Lecture Notes: Changing a Nanobody at a Mixed Greasy and Charged Protein Surface

The target is a DUF1488 domain-containing protein from Methylobacteriaceae, and the binder is a nanobody. Both chains are numbered sequentially from their first residue, not by an antibody scheme.

Target sequence: MSETIQDDFARYTFTVYPPPVPGLPWLSVCIGPDGYVLDSEAFATQAEAMTVTQKAQEVLLASIVRKCRRPADALMH

Starting binder sequence: QVQLVESGGGLVQVGGSLRLSCVVSGSARFFHLSGWYRQAPGKRREMVADIRFMGSPYYAGSVKGRFTISRDNAKKTSYLQMNNVKPEDTGVYYCRLEFFREYWGQGTQVTVSS

Here is the predicted structure of the unmutated complex.
């Protein structure tokens, strides 16, 4: 894995917060390189929040990889 | 609430050009457009171009060199510039935003006529 890809990915912070009290939702948060929240979303369960957050990390990583790859796309498939 | 509104579709002659726009409205906390997709009659929806976070644009092979994706973050708008259009470009074009949740616009029709 390229150090450039790892460095770019490391600039994003993903956190899943438990409900502060029973009855409130789980919260997934992504903070970008500038320190602002890029996205946040509420989920009924920890499992949903964790799953969606993992998928969001994969989406971000894939986007970074495309930024770093050559125009010849055959190597991606 | 996040809403995506495509515009700019219509009738275009083979070899002509058309520019599609997708305006994101709703929450001011976050704006990323995932890309553009299209669906031709009788076919599955396919990715056309992708420029989600900070990556370079990525294009389906069938549109490389003819289409250009861009965005204007101040206006919360993504553009798809379609040049040298072909009959196979006919279809409904959708913009998509994806991160924690997936959002789609309602689509804009592009019809390429000879």
């Amino acid at each position: 894995m390229s150090e450039t890809i790892q460095d770019d990915f490391a600039r994003y912070t993903f956190t899943v917060y438990p409900p502060p009290v029973p009855g409130l939702p789980w919260l997934s948060v992504c903070i970008g390189p500038d320190g602002y929240v890029l996205d946040s979303e509420a989920f009924a369960t920890q499992a949903e929040a964790m799953t969606v957050t993992q998928k969001a990390q994969e989406v971000l990583l894939a986007s970074i990889v495309r930024k770093c790859r050559r125009p010849a796309d055959a190597l991606m498939h | 609430q996040v809403q995506l509104v495509e515009s700019g579709g219509g009738l275009v002659q083979v070899g002509g050009s058309l520019r599609l726009s997708c305006v994101v409205s709703g929450s001011a906390r976050f704006f990323h457009l995932s890309g553009w997709y299209r669906q031709a009659p009788g076919k599955r929806r396919e990715m056309v171009a992708d420029i989600r976070f900070m990556g370079s644009p990525y294009y389906a092979g069938s549109v490389k060199g003819r289409f250009t994706i861009s965005r204007d973050n101040a206006k919360k708008t993504s553009y798809l510039q379609m040049n040298n259009v072909k009959p196979e470009d006919t279809g409904v074009y959708y913009c998509r935003l994806e991160f924690f949740r997936e959002y789609w616009g309602q689509g804009t029709q592009v019809t390429v006529s000879s």

The site posed a mixed chemical problem. Greasy target residues such as Phe14, Leu38, Val59 and Leu60 lay close to acidic Asp34, Asp39 and Glu41, with basic Arg66 and Lys67 nearby. A binder had to bury nonpolar surface there without leaving charges badly matched. In the starting model, Phe99 and Phe100 of the binder's third loop (CDR3) covered much of the greasy surface, Arg101 paired with Glu41, and Asp50 in the second loop (CDR2) paired with Arg66. Binder Arg52, however, sat near Arg66, like charge facing like.

The structures were models, and whether a change raised, lowered or preserved binding was likewise judged by computation, not at the bench. Each design below was built on the current lead and compared with it.

1. The first design carried F30R + H32V + Y58N, two changes in the first loop (CDR1) and one in CDR2. Its complex with the target was predicted to form more readily, so all three were carried forward. Phe30 had rested on the target's Leu38 and Asp39; Arg30 instead formed a salt bridge with Asp34 and packed against Tyr36. Val32 settled on Leu38, which His32 had hardly met, while Asn58 lost Tyr58's contact with Arg66. A positive charge facing Asp34 probably helped, though the three changes were not separated.

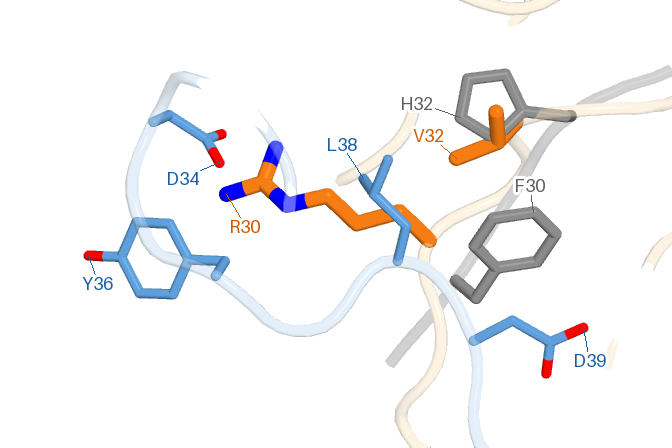
Close-up of F30R and H32V, with the old side chains gray, the new ones orange and target residues Asp34, Tyr36, Leu38 and Asp39 blue. These views use one predicted model apiece and draw its polar contacts as dashes; the text follows the consensus of the predictions, so the two can differ.

2. The next design combined V32P + P57T + R101N. It was predicted to show a loss in affinity relative to the current lead, which stayed in place. Pro32 still packed on the target's Leu38, and residue 57 had no steady target contact before or after. Arg101 had made a salt bridge with Glu41, packed on Glu41 and Phe43, and hydrogen-bonded to the backbone of Ala42; Asn101 kept only a hydrogen bond to Glu41. Losing the positive charge may explain the drop, but the changes came together.

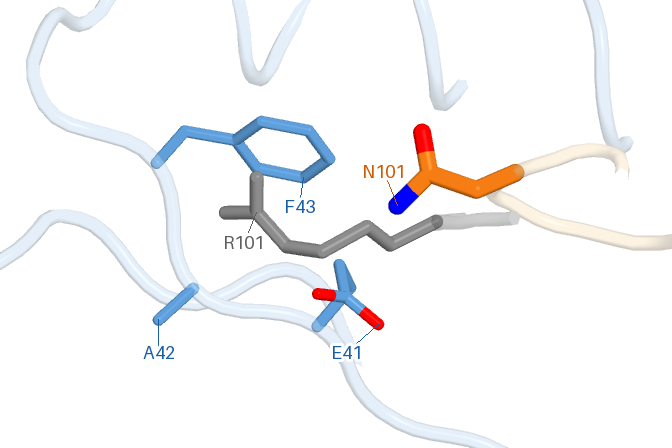
Close-up of R101N, with target residues Glu41, Ala42 and Phe43.

3. V32G + F100M followed. Relative to the current lead, these changes made the binder a much poorer predicted binder of the target, and neither was kept. Phe100 had reached across Phe14, Val29, Cys30, Val52 and Ala56 of the target, among others, and its backbone hydrogen-bonded to Asp39. The new model was too uncertain to show what replaced those contacts. Met is greasy but not aromatic, and Gly has no side chain to cover Leu38; either loss could have contributed.

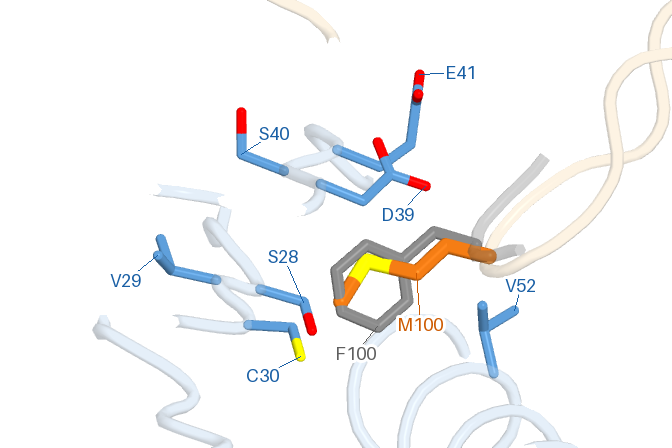
Close-up of F100M, with target residues Ser28, Val29, Cys30, Asp39, Ser40, Glu41 and Val52.

4. The next design carried F31L + S56D + R101N. The predicted consequence was preserved binding, about level with the current lead, which was retained. Neither residue 31 nor residue 56 held a steady target contact in either version. Asn101 packed on the target's Glu41 but lost Arg101's salt bridge and its hydrogen bond to the Ala42 backbone. Arg30 gained packing on Leu38, which may have offset part of that loss.

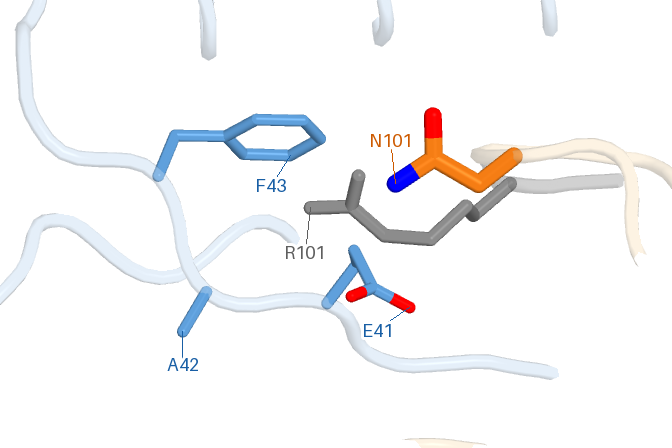
Close-up of R101N, with target residues Glu41, Ala42 and Phe43.

5. With F100S + R101W introduced, the computation showed much looser binding, and the current lead stood. Phe100 had filled a largely greasy stretch of the target, and Arg101 had been paired with Glu41. The new arrangement could not be modelled with confidence. Small, polar Ser cannot cover what Phe covered, and Trp has no charge to offer Glu41, so both changes plausibly hurt.

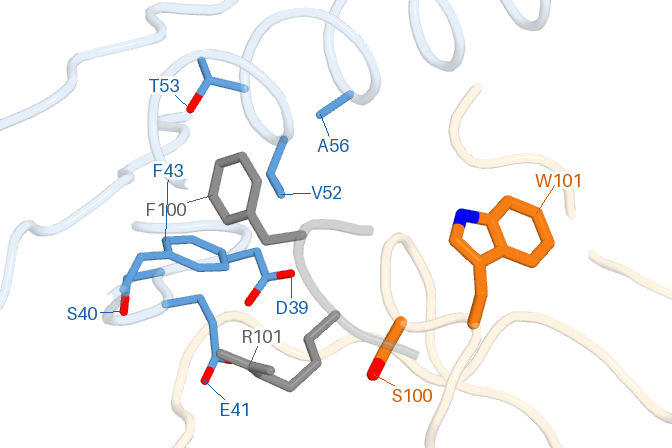
Close-up of F100S and R101W laid onto the earlier design's pose, with target residues Asp39, Ser40, Glu41, Phe43, Val52, Thr53 and Ala56.

6. N58Y + F100I came next. With these changes, the predicted association with the target seemed to deteriorate badly, and neither was adopted. Asn58 had no steady target contact to lose, whereas Phe100 had its broad packing and its backbone hydrogen bond to Asp39. No reliable new pose emerged. Ile is nonpolar but smaller than Phe and lacks the flat ring, which makes position 100 the likelier source of trouble.

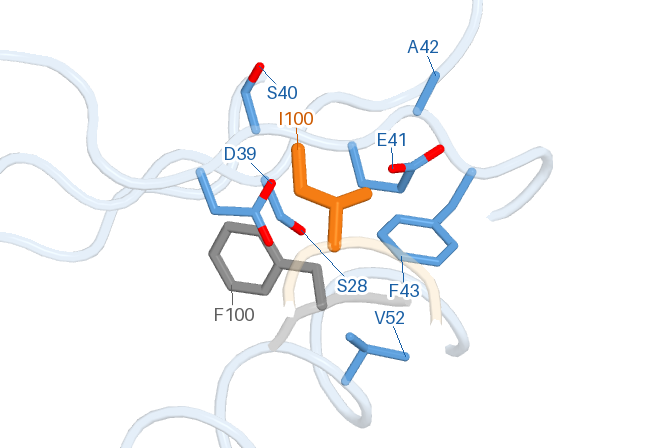
Close-up of F100I laid onto the earlier design's pose, with target residues Ser28, Asp39, Ser40, Glu41, Ala42, Phe43 and Val52.

7. The following design paired F100I + R101N. Its complex was predicted to form far less readily, leaving the current lead unchanged. The pair put at risk both Phe100's packing and Arg101's salt bridge with Glu41, and the modelled placement was again unreliable. Since R101N had held level in another combination, the Phe-to-Ile change was the stronger suspect, though not an isolated one.

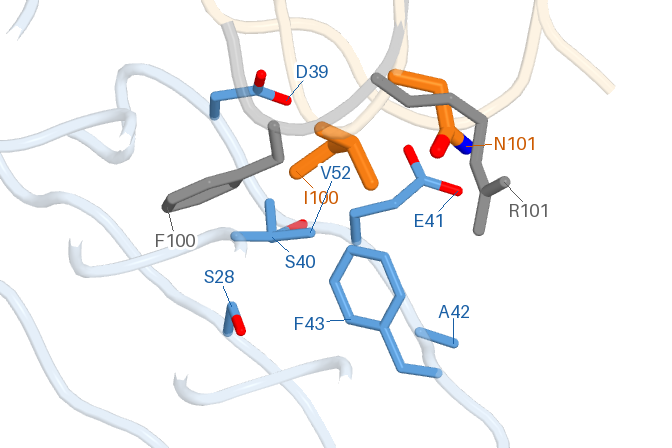
Close-up of F100I and R101N laid onto the earlier design's pose, with target residues Ser28, Asp39, Ser40, Glu41, Ala42, Phe43 and Val52.

8. V32P + R52W + P57T formed the next design. It was predicted to show a gain in affinity over the current lead, and all three changes were carried forward. Arg52 had packed beside the target's like-charged Arg66; Trp52 packed instead on Val59, Leu60 and Ser63. Pro32 touched Leu38 and Asp39, and Thr57 touched nothing steadily. V32P and P57T had already appeared together in a losing set, so trading a poorly matched charge for a large aromatic is a reasonable, unproven explanation.

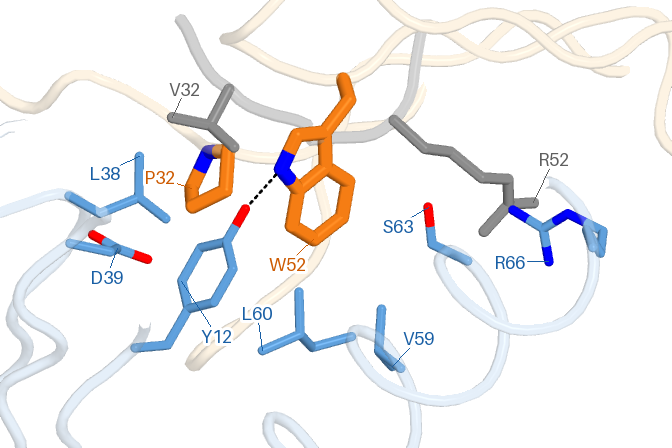
Close-up of R52W and V32P, with target residues Tyr12, Leu38, Asp39, Val59, Leu60, Ser63 and Arg66.

9. R30Y + F53G + F99M was tried on this new lead. The changes made the binder a far poorer predicted binder, and none was kept. Arg30 had paired with the target's Asp34 and hydrogen-bonded to the Val37 backbone, Phe53 had packed on Leu38, and Phe99 on Phe14, Cys30, Asp39 and Ala56. The replacements had no dependable pose. Together they removed a charge and two aromatic rings, so the blame cannot be divided.

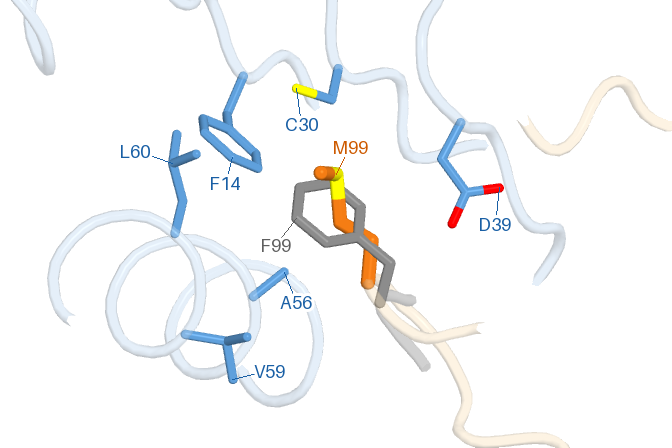
Close-up of F99M, with target residues Phe14, Cys30, Asp39, Ala56, Val59 and Leu60.

10. L33Y + D50E came next. The predicted consequence was weakened binding, and the current lead remained. Leu33 had only grazed the target's Val59, and Tyr33 made no steady contact. Glu50 kept the negative charge of Asp50 and the same light touch on Arg66. Elsewhere, Trp52 lost Leu60 and Asn58 lost Arg66, while Arg29 gained Asp39 and Ser40. The bulkier Tyr may have disturbed its neighbors, but the contacts do not settle the cause.

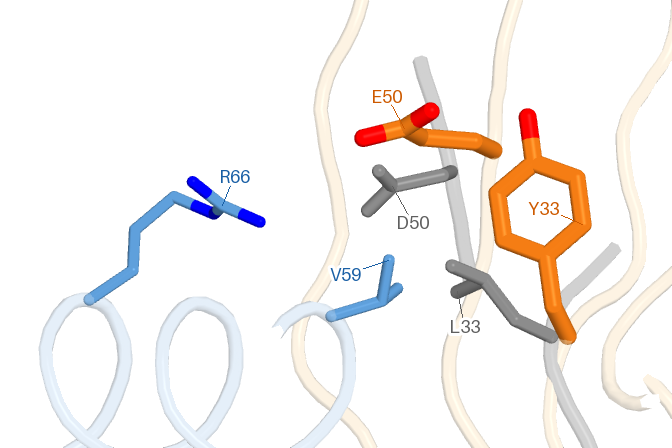
Close-up of D50E and L33Y, with target residues Val59 and Arg66.

11. With R29V + R30F + E102D introduced, the prediction was looser binding, so the lead was not replaced. Arg29 had formed salt bridges with the target's Asp39 and Glu41, and Arg30 with Asp34. Val29 and Phe30 packed on Leu38 instead, Phe30 also reaching Leu60. Residue 102 had no steady target contact in either form. Added greasy packing apparently did not repay the lost charge pairing.

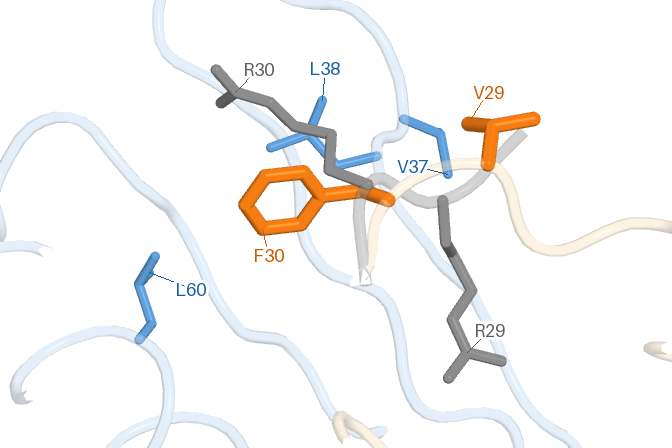
Close-up of R30F and R29V, the old binder laid onto the new pose, with target residues Val37, Leu38 and Leu60.

12. The next design carried R30I + F100H + R101F. Its predicted association with the target seemed to deteriorate severely, and the current lead stayed. Two arginines that had paired with the target's Asp34 and Glu41 were gone, and the more polar His stood in for Phe100 over a mostly greasy patch. The new contacts could not be modelled reliably. Each change ran against the local chemistry, so their effects cannot be told apart.

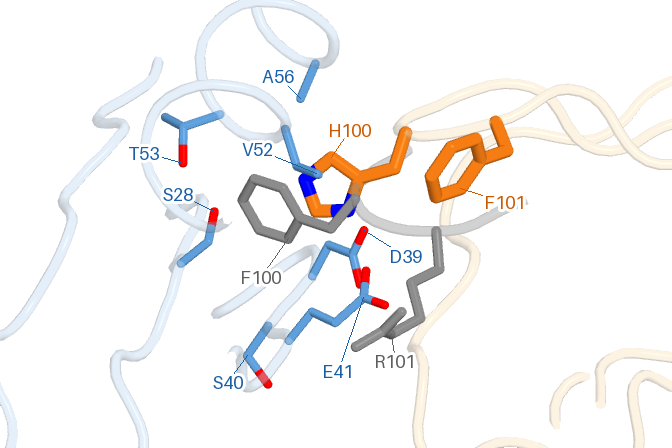
Close-up of F100H and R101F, with target residues Ser28, Asp39, Ser40, Glu41, Val52, Thr53 and Ala56.

13. R30F + W52Y + F100M followed. Its complex was predicted to form much less readily, and nothing was carried forward. The binding pose shifted. Phe30 packed on the target's Leu38 and Leu60 but lost the salt bridge with Asp34; Tyr52 moved to Ala62, Ser63 and Arg66; Met100 kept many of Phe100's contacts but not Phe43, Thr53 or Ala56. The lost charge pairing may have mattered, yet the surviving contacts do not fully explain so large a drop.

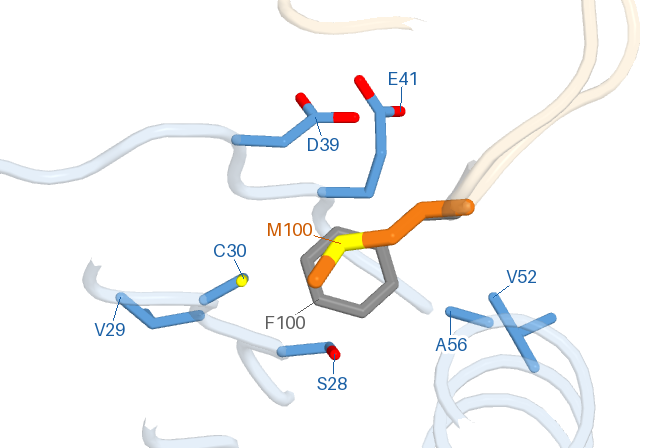
Close-up of F100M, with target residues Ser28, Val29, Cys30, Asp39, Glu41, Val52 and Ala56.

14. S34I + N58Y was next. It was predicted to show a gain in affinity over the current lead, and both changes were adopted. Residue 34 had no steady target contact before or after. Tyr58, like Asn58, packed on the target's Arg66, and binder Met54 newly reached Asp34. Tyr offers a larger, aromatic surface to Arg66, a plausible benefit, but S34I was not tested separately.

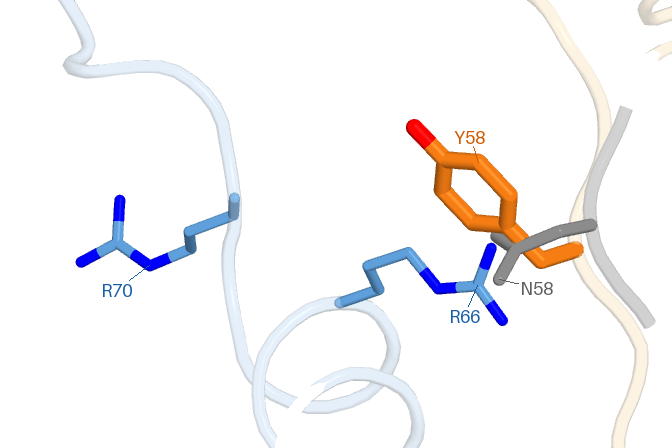
Close-up of N58Y, with target residues Arg66 and Arg70.

15. F100I + R101N was then retried on the improved lead. The pair again made a far poorer predicted binder, and the lead stood. Ile100 still touched Val29 and Val52 of the target, among others, but lost Phe14, Cys30, Thr53 and Ala56. Asn101 only brushed Glu41, and Arg30 lost its salt bridge with Asp34. The smaller side chain probably covered the greasy patch less well, while the missing charge left Glu41 unpaired by residue 101.

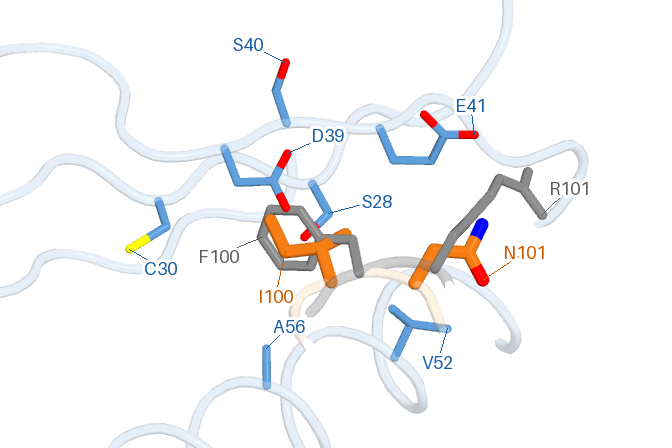
Close-up of F100I and R101N, with target residues Ser28, Cys30, Asp39, Ser40, Glu41, Val52 and Ala56.

16. F31L + P32T came next. The predicted consequence was strengthened binding, and both changes joined the lead. Leu31, like Phe31, had no steady target contact, and Thr32 kept the packing on Leu38 but not on Asp39. The gains appeared at unchanged residues: Leu33 packed on Val59, and Trp52 packed on and hydrogen-bonded to Tyr12, while losing a hydrogen bond to Ser63. The contacts do not show which change brought this about.

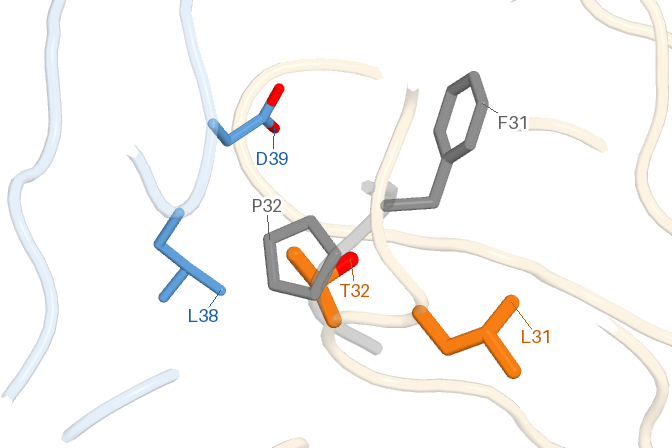
Close-up of P32T and F31L, with target residues Leu38 and Asp39.

17. With S56D + F100I + R101N introduced, the computation showed much looser binding, and the lead held. Asp56 packed on the target's Lys67 as Ser56 had. Ile100, however, reached only Val52 and Lys55, and Asn101 had no steady contact at all. Much of the greasy packing and the salt bridge with Glu41 disappeared together, a likely reason for the loss.

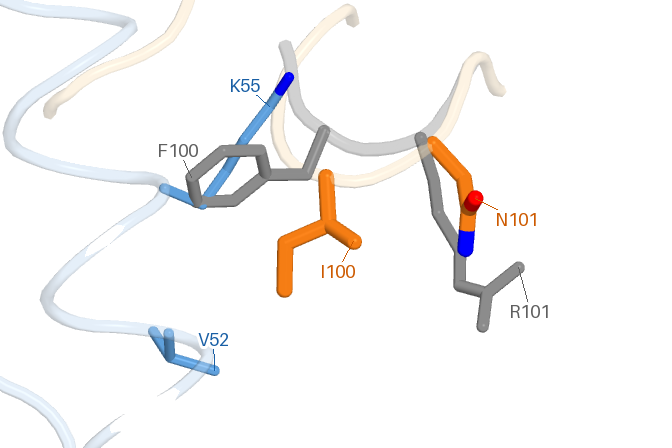
Close-up of F100I and R101N, the old binder laid onto the new pose, with target residues Val52 and Lys55.

18. L33E + F53W + F99T was set against the same lead. With these changes, the predicted association seemed to deteriorate greatly, and none was kept. Leu33 had packed on the target's Val59, Phe53 on Leu38, and Phe99 on a greasy group including Phe14, Leu38, Val59 and Leu60. No trustworthy new pose was found. A charge at 33 and a small polar residue at 99 both suit greasy neighbors poorly; Trp53 cannot be judged separately.

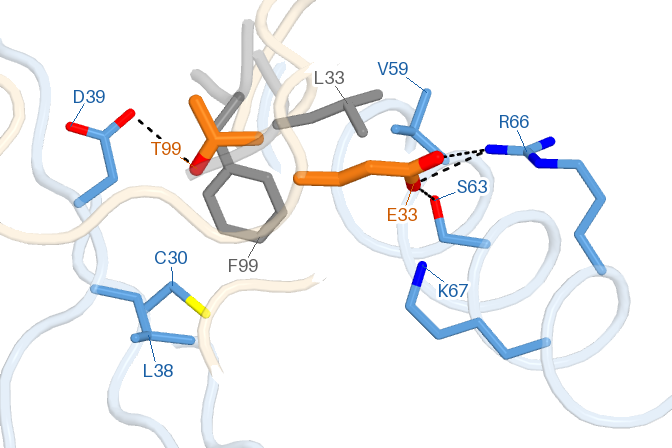
Close-up of F99T and L33E, with target residues Cys30, Leu38, Asp39, Val59, Ser63, Arg66 and Lys67.

The best design overall was therefore the lead set by F31L + P32T. Relative to the start it carried F30R + F31L + H32T + S34I + R52W + P57T, with Tyr58 restored, and it was predicted to bind far better.

Final binder sequence: QVQLVESGGGLVQVGGSLRLSCVVSGSARRLTLIGWYRQAPGKRREMVADIWFMGSTYYAGSVKGRFTISRDNAKKTSYLQMNNVKPEDTGVYYCRLEFFREYWGQGTQVTVSS

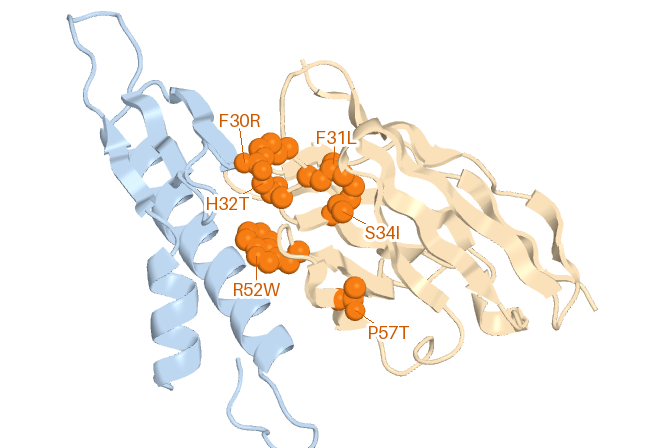
The whole final complex, with the target pale blue, the binder pale orange and the side chains that differ from the start shown as orange spheres.

What did this target want from a binder? The predictions favored aromatic residues at the center of CDR3. Phe100 spanned the patch from Phe14 to Ala56, and every design replacing it with Met, Ser, Ile or His fell far behind, though always alongside other changes. Phe99 looked similarly important, with Met and Thr appearing only in heavily losing sets.

Around that core, the predictions favored positive charge facing the target's acids: Arg29 toward Asp39 and Glu41, Arg30 toward Asp34, and Arg101 toward Glu41. Greasy replacements at 30 appeared only in losing sets. Asn101 was tolerated once, so that position seemed less strict than 100.

Near Val59 and Leu60, a large aromatic at 52 and a nonpolar Leu33 were favored. Asp50 suited Arg66, and Tyr58 was a reasonable partner for it, although Asn58 also appeared in leads. Position 32 was more permissive: Val, Pro and Thr all appeared in leads. The predictions advise against shrinking the CDR3 aromatics, stripping the arginines that face acids, or placing positive charge beside Arg66.